Editing a minibinder against ribosomal protein bL17

The target is large ribosomal subunit protein bL17 from Chloroflexota: MRHRREGYKLGRDKEQREALYRGLMISLIEHRKIKTTITKCKAIQPYIESLITLGRIDNPHNRRMALSRLASKDAMRALFAFAPEQFKDRSSGYTRITKLGPRIGDGAEMAIIELL

The starting design is a 93-residue minibinder: DEEEDIEFIERILRKVIESDEPSDFEEIIKEIGKFQRGRLPEDPRRLKLLDFIFFALAGGMEDNDVEEIKEAIKELYEDFKEDVKEELEERRQ

Predicted structure:
């Protein structure tokens, strides 16, 4: 049963979800690919692509914005270590999702999202 | 600009309220991502609000929790409208 407080309705369970999705994006930036459910891949893909677009131009403003969104200095530094060179000639298509099919335990549809 | 960010956020909030399925949330997330690739709001309140909406939608997609997310967003939308109204009244003074 959900709480009715304004911050509470969006906040507490959503704060845990925020940490989950930020962690996925940090892992993707640091390791260049991750394996998770297809739904998580689809959810993070537009957000990670906006981060990569931000990372194409390395300046103090863009670093601050990326750090604010990632909440990780290491992930922010990793982003700016590769994005200006690897994605300078692209305006889209920074990632690929490859379906892997259902996982044995619970049958969840799995996929890989990777930086191209 | 600030007015463009406010109009975008209002449109996003309305789209969430009108949603029926997790796939509607997926399309809204894509729209937020496209907007953010064009520019990010300079006002931290707007940036934080878009991030909260994004994470709520992402969770709703996975948990298939569309109706509960819609109810929370309805309350957020009313708060957002009141905040904008107060800002406009302050400018007129």
């Amino acid at each position: 049963m959900r709480h009715r407080r304004e911050g509470y309705k969006l906040g507490r369970d959503k704060e845990q979800r925020e940490a989950l999705y930020r962690g996925l994006m940090i892992s993707l930036i640091e390791h260049r690919k991750i394996k998770t459910t297809i739904t998580k891949c689809k959810a993070i893909q537009p957000y990670i692509e906006s981060l990569i677009t931000l990372g194409r131009i390395d300046n103090p403003h863009n670093r601050r914005m990326a750090l604010s969104r990632l909440a990780s200095k290491d992930a922010m530094r990793a982003l700016f270590a590769f994005a200006p060179e690897q994605f300078k000639d692209r305006s889209s298509g920074y990632t690929r999702i490859t379906k892997l099919g259902p996982r044995i335990g619970d049958g969840a549809e799995m996929a890989i999202i990777e930086l191209l | 600009d600030e007015e463009e960010d406010i109009e975008f956020i209002e449109r996003i909030l309305r789209k969430v309220i009108e949603s029926d399925e997790p796939s509607d949330f997926e399309e809204i997330i894509k729209e937020i991502g496209k907007f953010q690739r064009g520019r990010l709001p300079e006002d931290p309140r707007r940036l934080k609000l878009l991030d909260f909406i994004f994470f709520a939608l992402a969770g709703g997609m996975e948990d298939n929790d569309v109706e509960e997310i819609k109810e929370a967003i309805k309350e957020l939308y009313e708060d957002f409208k009141e905040d904008v109204k107060e800002e406009l009244e302050e400018r007129r003074q």

The site is mostly helical. From binder helix 3, Phe54 and Phe55 lie against a patch that includes target Tyr21, Met25, Ala43 and Tyr47, while Glu62 and Asp63 pair with target Lys40 and Arg17, respectively. Helix 2 passes over target Pro46 and Ser50, and helix 4 reaches target Leu10.

All structures and outcomes here come from computed predictions, not measurements. Each step edits the best binder so far, called the reference.

In step 1, the Gly33Met and Met61Tyr variant is expected to bind far less tightly than the reference. Gly33 in helix 2 only grazes target Pro46 and Ser50, while Met61 in helix 3 rests on target Thr39 and Ala43. Both edits add bulk, so crowding is plausible, but the variant cannot be placed reliably on the target.

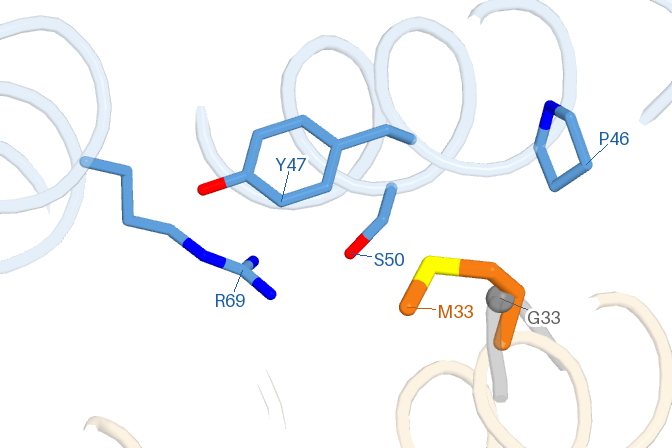
Gly33Met near target Pro46, Tyr47, Ser50 and Arg69, with the old side chain gray, the new one orange and target residues blue. Here and below, any dashes link polar atoms that lie close in one sampled model; the discussion ignores those that don't recur across predictions.

In step 2, Phe52Lys, Gly59Ser and Ile73Met are predicted to yield a tighter binder. In helix 3, Phe52 hardly meets target Glu18, whereas lysine forms a salt bridge with it and lies against target Tyr8. Lysine suits this spot because it has both a hydrocarbon stem and a positive tip. Nearby, Ser59 turns glycine's marginal contacts into packing against target Arg17 and a backbone hydrogen bond to target Tyr21. In helix 4, flexible Met73 reaches target Leu10, where isoleucine has no lasting contact. Any of these could contribute, and all three edits enter the new reference.

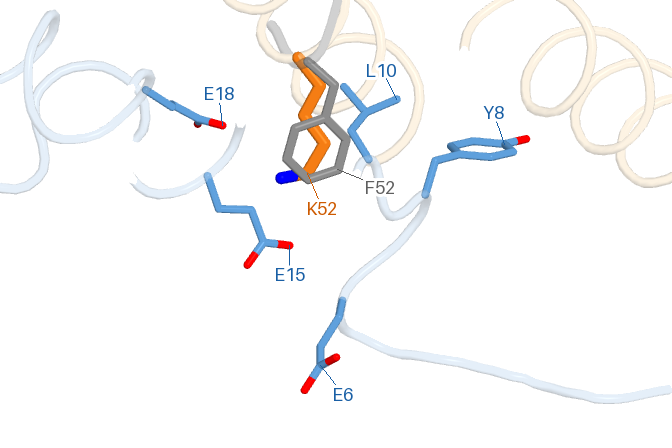
Phe52Lys with target Tyr8, Leu10 and Glu18.

For step 3, with Lys30Val, Asp79Met and Glu90Tyr, the predicted outcome is a binder about on par with the reference. Position 30 in helix 2 still just brushes target Pro46. In helix 4, Met79 lies against target Tyr8 as aspartate does, and Tyr90 gives up glutamate's contact with target Met1. Binder Ser59 gains a hydrogen bond to target Arg17, but with no net benefit the edits are left behind.

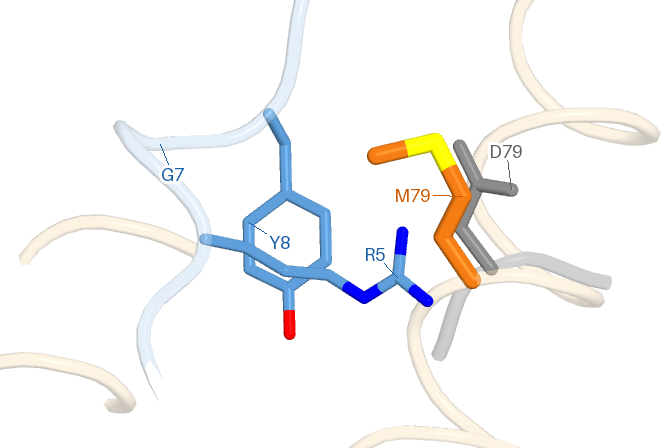
Asp79Met with target Arg5, Gly7 and Tyr8.

In step 4, the Arg37Tyr and Phe55Ala variant is expected to bind much less tightly. In the reference, Arg37 in helix 2 stretches along target Glu49, Ser50 and Thr53, and Phe55 nestles among target Glu18, Tyr21, Arg22, Met25 and Tyr47. The variant has no dependable pose. Removing the central ring probably leaves a gap, though the tyrosine may share the blame.

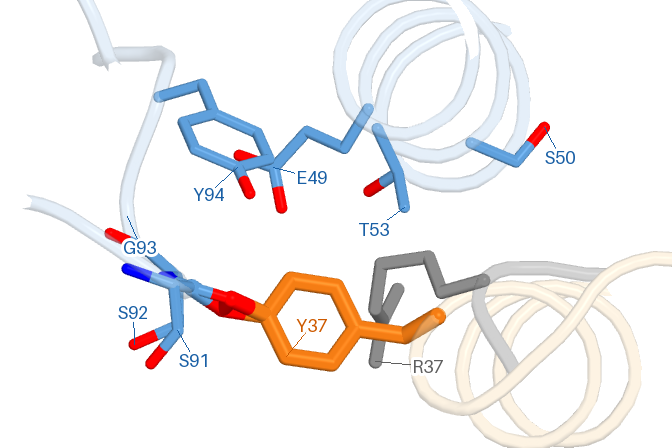
Arg37Tyr with target Glu49, Ser50, Thr53 and Tyr94.

In step 5, Ala58Phe and Glu62Asp, both in helix 3, are predicted to yield a far looser binder. Phe58 keeps alanine's contact with target Tyr21 and adds target Lys40, Ala43 and Ile44. The shorter Asp62 retains target Arg17 and Tyr21 but loses its grip on target Thr39 and Lys40, including the lysine salt bridge. Binder Ile29 and Arg37 also lose packing, so the ring may gain its contacts at the expense of helix 2.

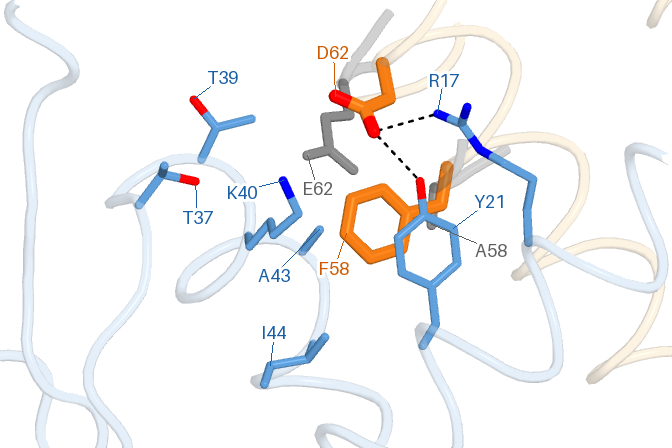
Glu62Asp and Ala58Phe with target Arg17, Tyr21, Thr39, Lys40, Ala43 and Ile44.

For step 6, with Arg37His, Phe55Ser and Met61Gly, the computed outcome is much looser binding. The edits shorten side chains that cover target Glu49 and Ser50, the Tyr21 patch and Ala43, respectively, and no convincing complex emerges. Lost packing is a likely cause, but its source cannot be singled out.

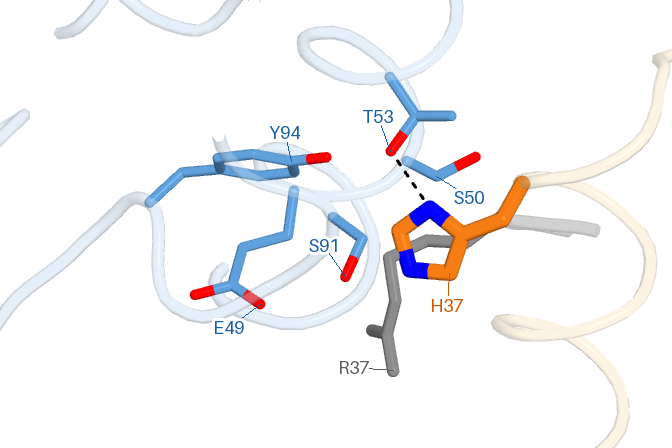
Arg37His with target Glu49, Ser50 and Thr53.

In step 7, the Asp51Lys and Asp79Val variant is expected to bind far less tightly. Asp51 in helix 3 hydrogen-bonds to target Tyr47 and pairs with target Arg69, while Asp79 touches target Tyr8. The variant's placement is uncertain, but a positive charge at 51 could well be repelled by that arginine.

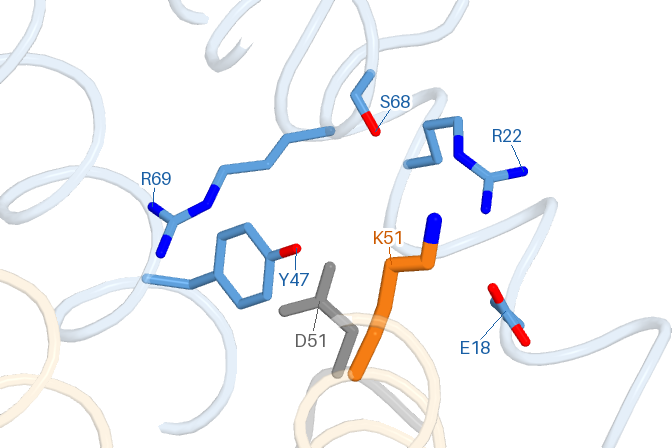
Asp51Lys with target Arg22, Tyr47 and Arg69.

In step 8, Asp65Asn and Ala72Lys are predicted to yield a tighter binder. Loop position 65 skims target Lys14 both before and after. In helix 4, Ala72 scarcely reaches target Leu10, whereas the longer lysine hydrogen-bonds to that residue's backbone and lies along target Lys14. Lys72 thus looks the likelier contributor, although neither edit is tested alone. Binder Asp51 loses its salt bridge to target Arg69, and in this model pairs with target Arg22. Both edits join the reference.

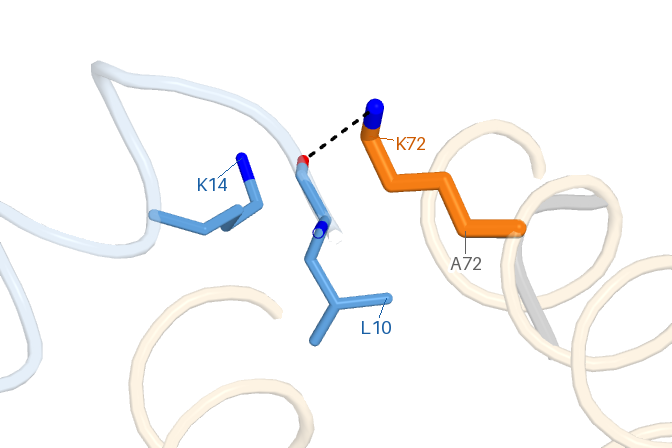
Ala72Lys with target Leu10 and Lys14.

For step 9, with Arg37Ala, Ala56Gly and Asp79Glu, the predicted outcome is a much looser binder than this new reference. Ala37 keeps target Ser50 and Thr53 but loses Glu49. Position 56 in helix 3 stays marginal to target Leu10. Asp79 now forms a salt bridge with target Arg2, and glutamate loses it despite having the same charge, which suggests that length matters here.

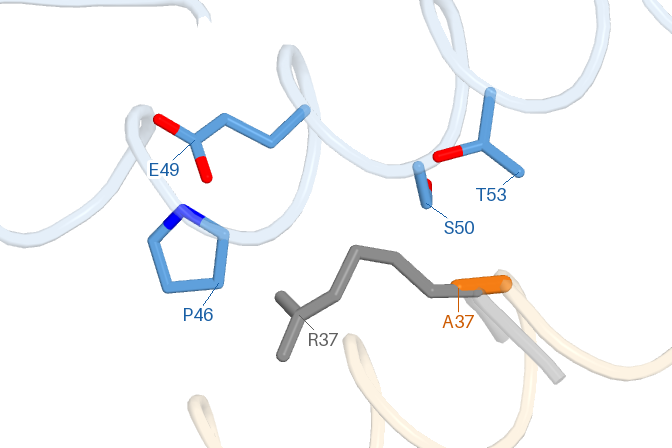
Arg37Ala with target Pro46, Glu49, Ser50 and Thr53.

In step 10, the Leu49Met, Asp51Arg and Asp83Glu variant is expected to bind far less tightly. In the reference, Leu49 in helix 3 leans on target Tyr8, and Asp83 in helix 4 hydrogen-bonds to it. The new contacts cannot be read with confidence. As in step 7, however, position 51 turns positive beside target arginines, so repulsion is a reasonable guess.

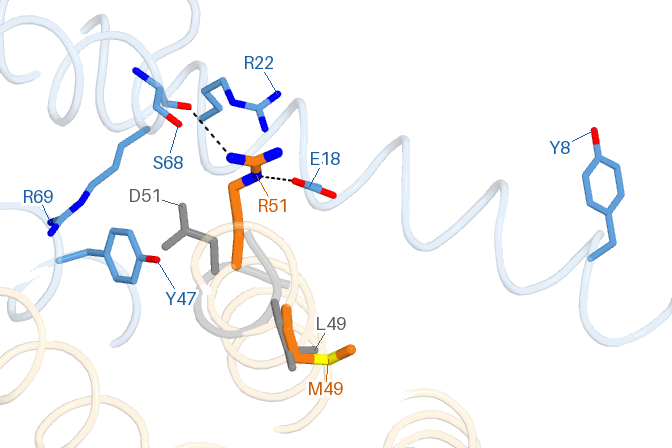
Asp51Arg and Leu49Met with target Tyr8, Arg22, Tyr47 and Arg69.

In step 11, Gly33Ala, Gln36Leu and Ala56Gly are predicted to yield a looser binder. In helix 2, Ala33 presses on target Pro46, and Leu36 trades glutamine's hydrogen bond to target Arg69 for nonpolar contact with target Tyr47. Gly56 has no consistent partner. The binder shifts, gaining contacts along helix 2 while its Leu49 leaves target Tyr8. Closer packing on one side apparently fails to repay the losses.

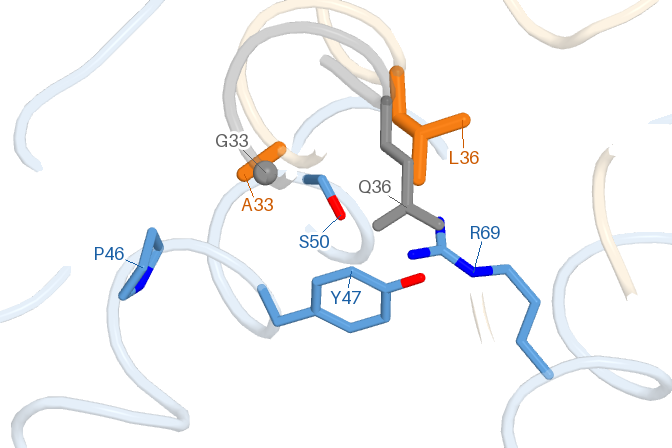
Gln36Leu and Gly33Ala with target Pro46, Tyr47, Ser50 and Arg69.

For step 12, with Arg37Ala and Pro44Glu, the computed outcome is looser binding. Glu44 in helix 3 gains a hydrogen bond to target Ser68, where proline has no stable contact. Ala37, however, loses target Glu49 and only grazes target Ser50 and Thr53. Losing arginine's long side chain seems to outweigh the new bond.

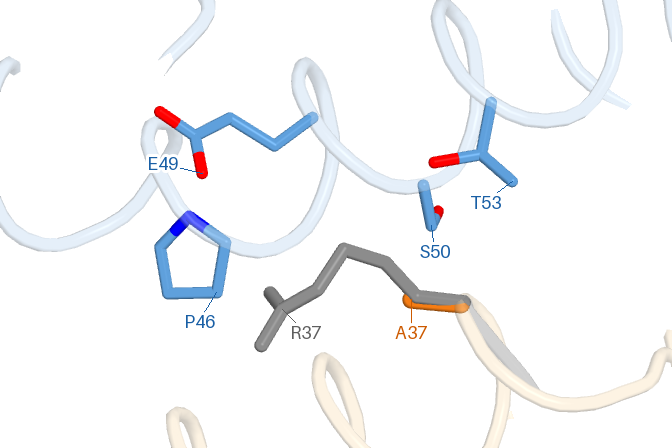
Arg37Ala beside target Pro46, Glu49, Ser50 and Thr53.

In step 13, the Ile29Lys and Asp79Glu variant is expected to bind much less tightly. Ile29 in helix 2 offers a nonpolar surface to target Pro46, a role that charged lysine probably fills poorly. Lengthening Asp79 may again disturb its pairing with target Arg2. Without a trustworthy pose, both explanations remain tentative.

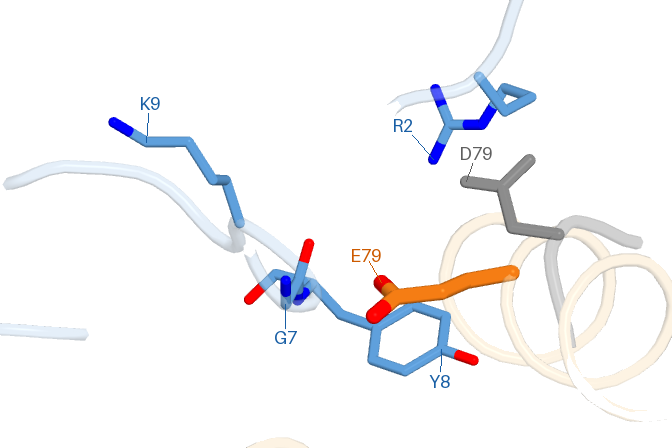
Asp79Glu, with the variant laid onto the earlier design's pose, near target Arg2, Gly7, Tyr8 and Lys9.

In step 14, Arg37Ala, Arg46Leu and Asp79Glu are predicted to yield a far looser binder. Position 46 in helix 3 makes no sustained contact with either side chain. Ala37 retains only a faint touch on target Thr53, and Glu79 keeps target Tyr8 but loses Arg2. Steps 9 and 14 both fare worse than step 12, hinting that Asp79Glu adds to any cost of Arg37Ala, though the accompanying edits differ.

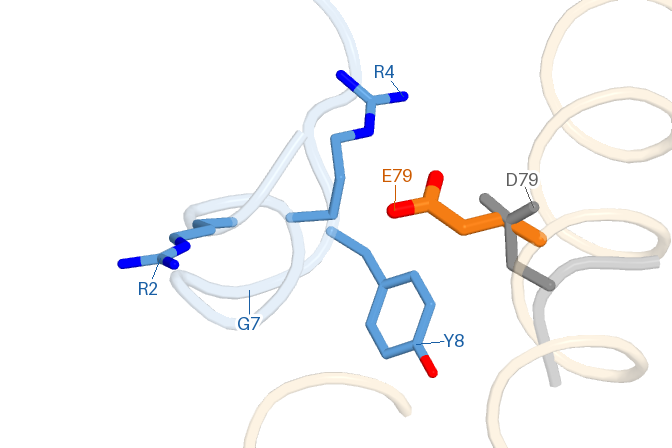
Asp79Glu with target Arg2, Arg4, Gly7 and Tyr8.

For step 15, with Ile29Val and Leu40Ile, the predicted outcome is much looser binding. Val29 still meets target Pro46. Leu40, in the loop after helix 2, spans target Leu54, Met65 and Arg69, but isoleucine keeps only Leu54, perhaps because it branches closer to the backbone. Binder Arg37 also loses packing, and new polar contacts from Gln36 and Arg37 appear not to compensate. Even conservative edits can spoil a fit.

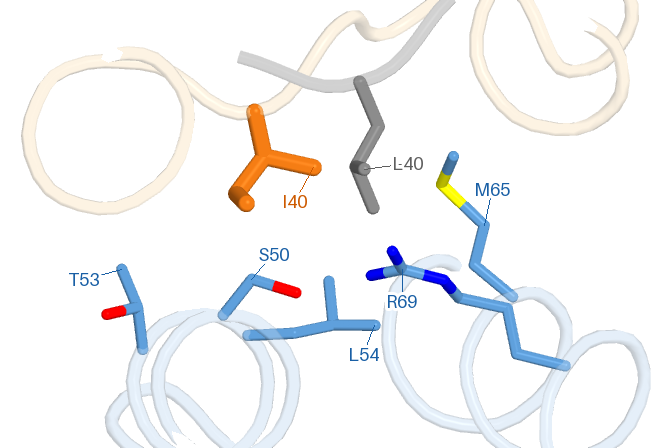
Leu40Ile with target Leu54, Met65 and Arg69.

In step 16, the Leu40Lys and Asp83Thr variant is expected to bind far less tightly. Lys40 keeps target Met65 and hydrogen-bonds to target Asn62, but leaves target Leu54 and Arg69. Thr83 drops aspartate's hydrogen bond to target Tyr8, and binder Lys52 comes off that ring too. Either region could account for the decline.

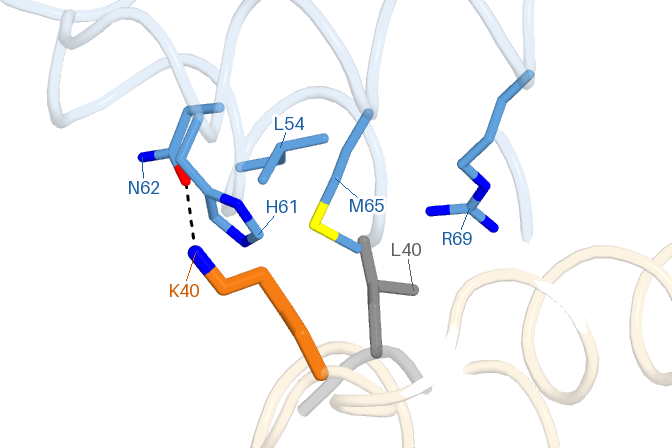
Leu40Lys with target Leu54, Asn62, Met65 and Arg69.

The best design is the reference from step 8, carrying Phe52Lys, Gly59Ser, Asp65Asn, Ala72Lys and Ile73Met. It is predicted to bind far more tightly than the start, and its interface is modelled with confidence.

Its sequence is: DEEEDIEFIERILRKVIESDEPSDFEEIIKEIGKFQRGRLPEDPRRLKLLDKIFFALASGMEDNNVEEIKEKMKELYEDFKEDVKEELEERRQ

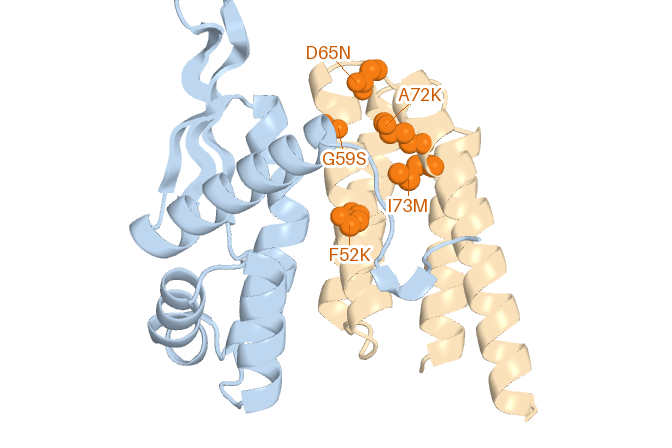
The final complex, with the target pale blue, the binder pale orange and side chains that differ from the start as orange spheres.

The predictions favor a binder with aromatic Phe54 and Phe55 over the target's Tyr21 and Tyr47 patch, flanked by nonpolar Ile29, Leu40 and Met61 and the long side chain of Arg37. They favor acids of suitable length facing the target's positive charges: Asp51 toward Arg22, Glu62 toward Arg17 and Lys40, and Asp79 toward Arg2. Binder Gln36 and Asp83 supply hydrogen bonds. The gains come with Lys52, Ser59, Lys72 and Met73, which turn weak or absent contacts into packing and polar bonds along the target's stretch from Tyr8 to Tyr21.

Because the edits come in groups, advice on any single position is an inference. With that caution, the predictions disfavor shrinking binder positions 37 or 55, enlarging 33 or 58, placing positive charge at 29, 40 or 51, altering the branching at 40, and changing the length of the acids at 62 or 79.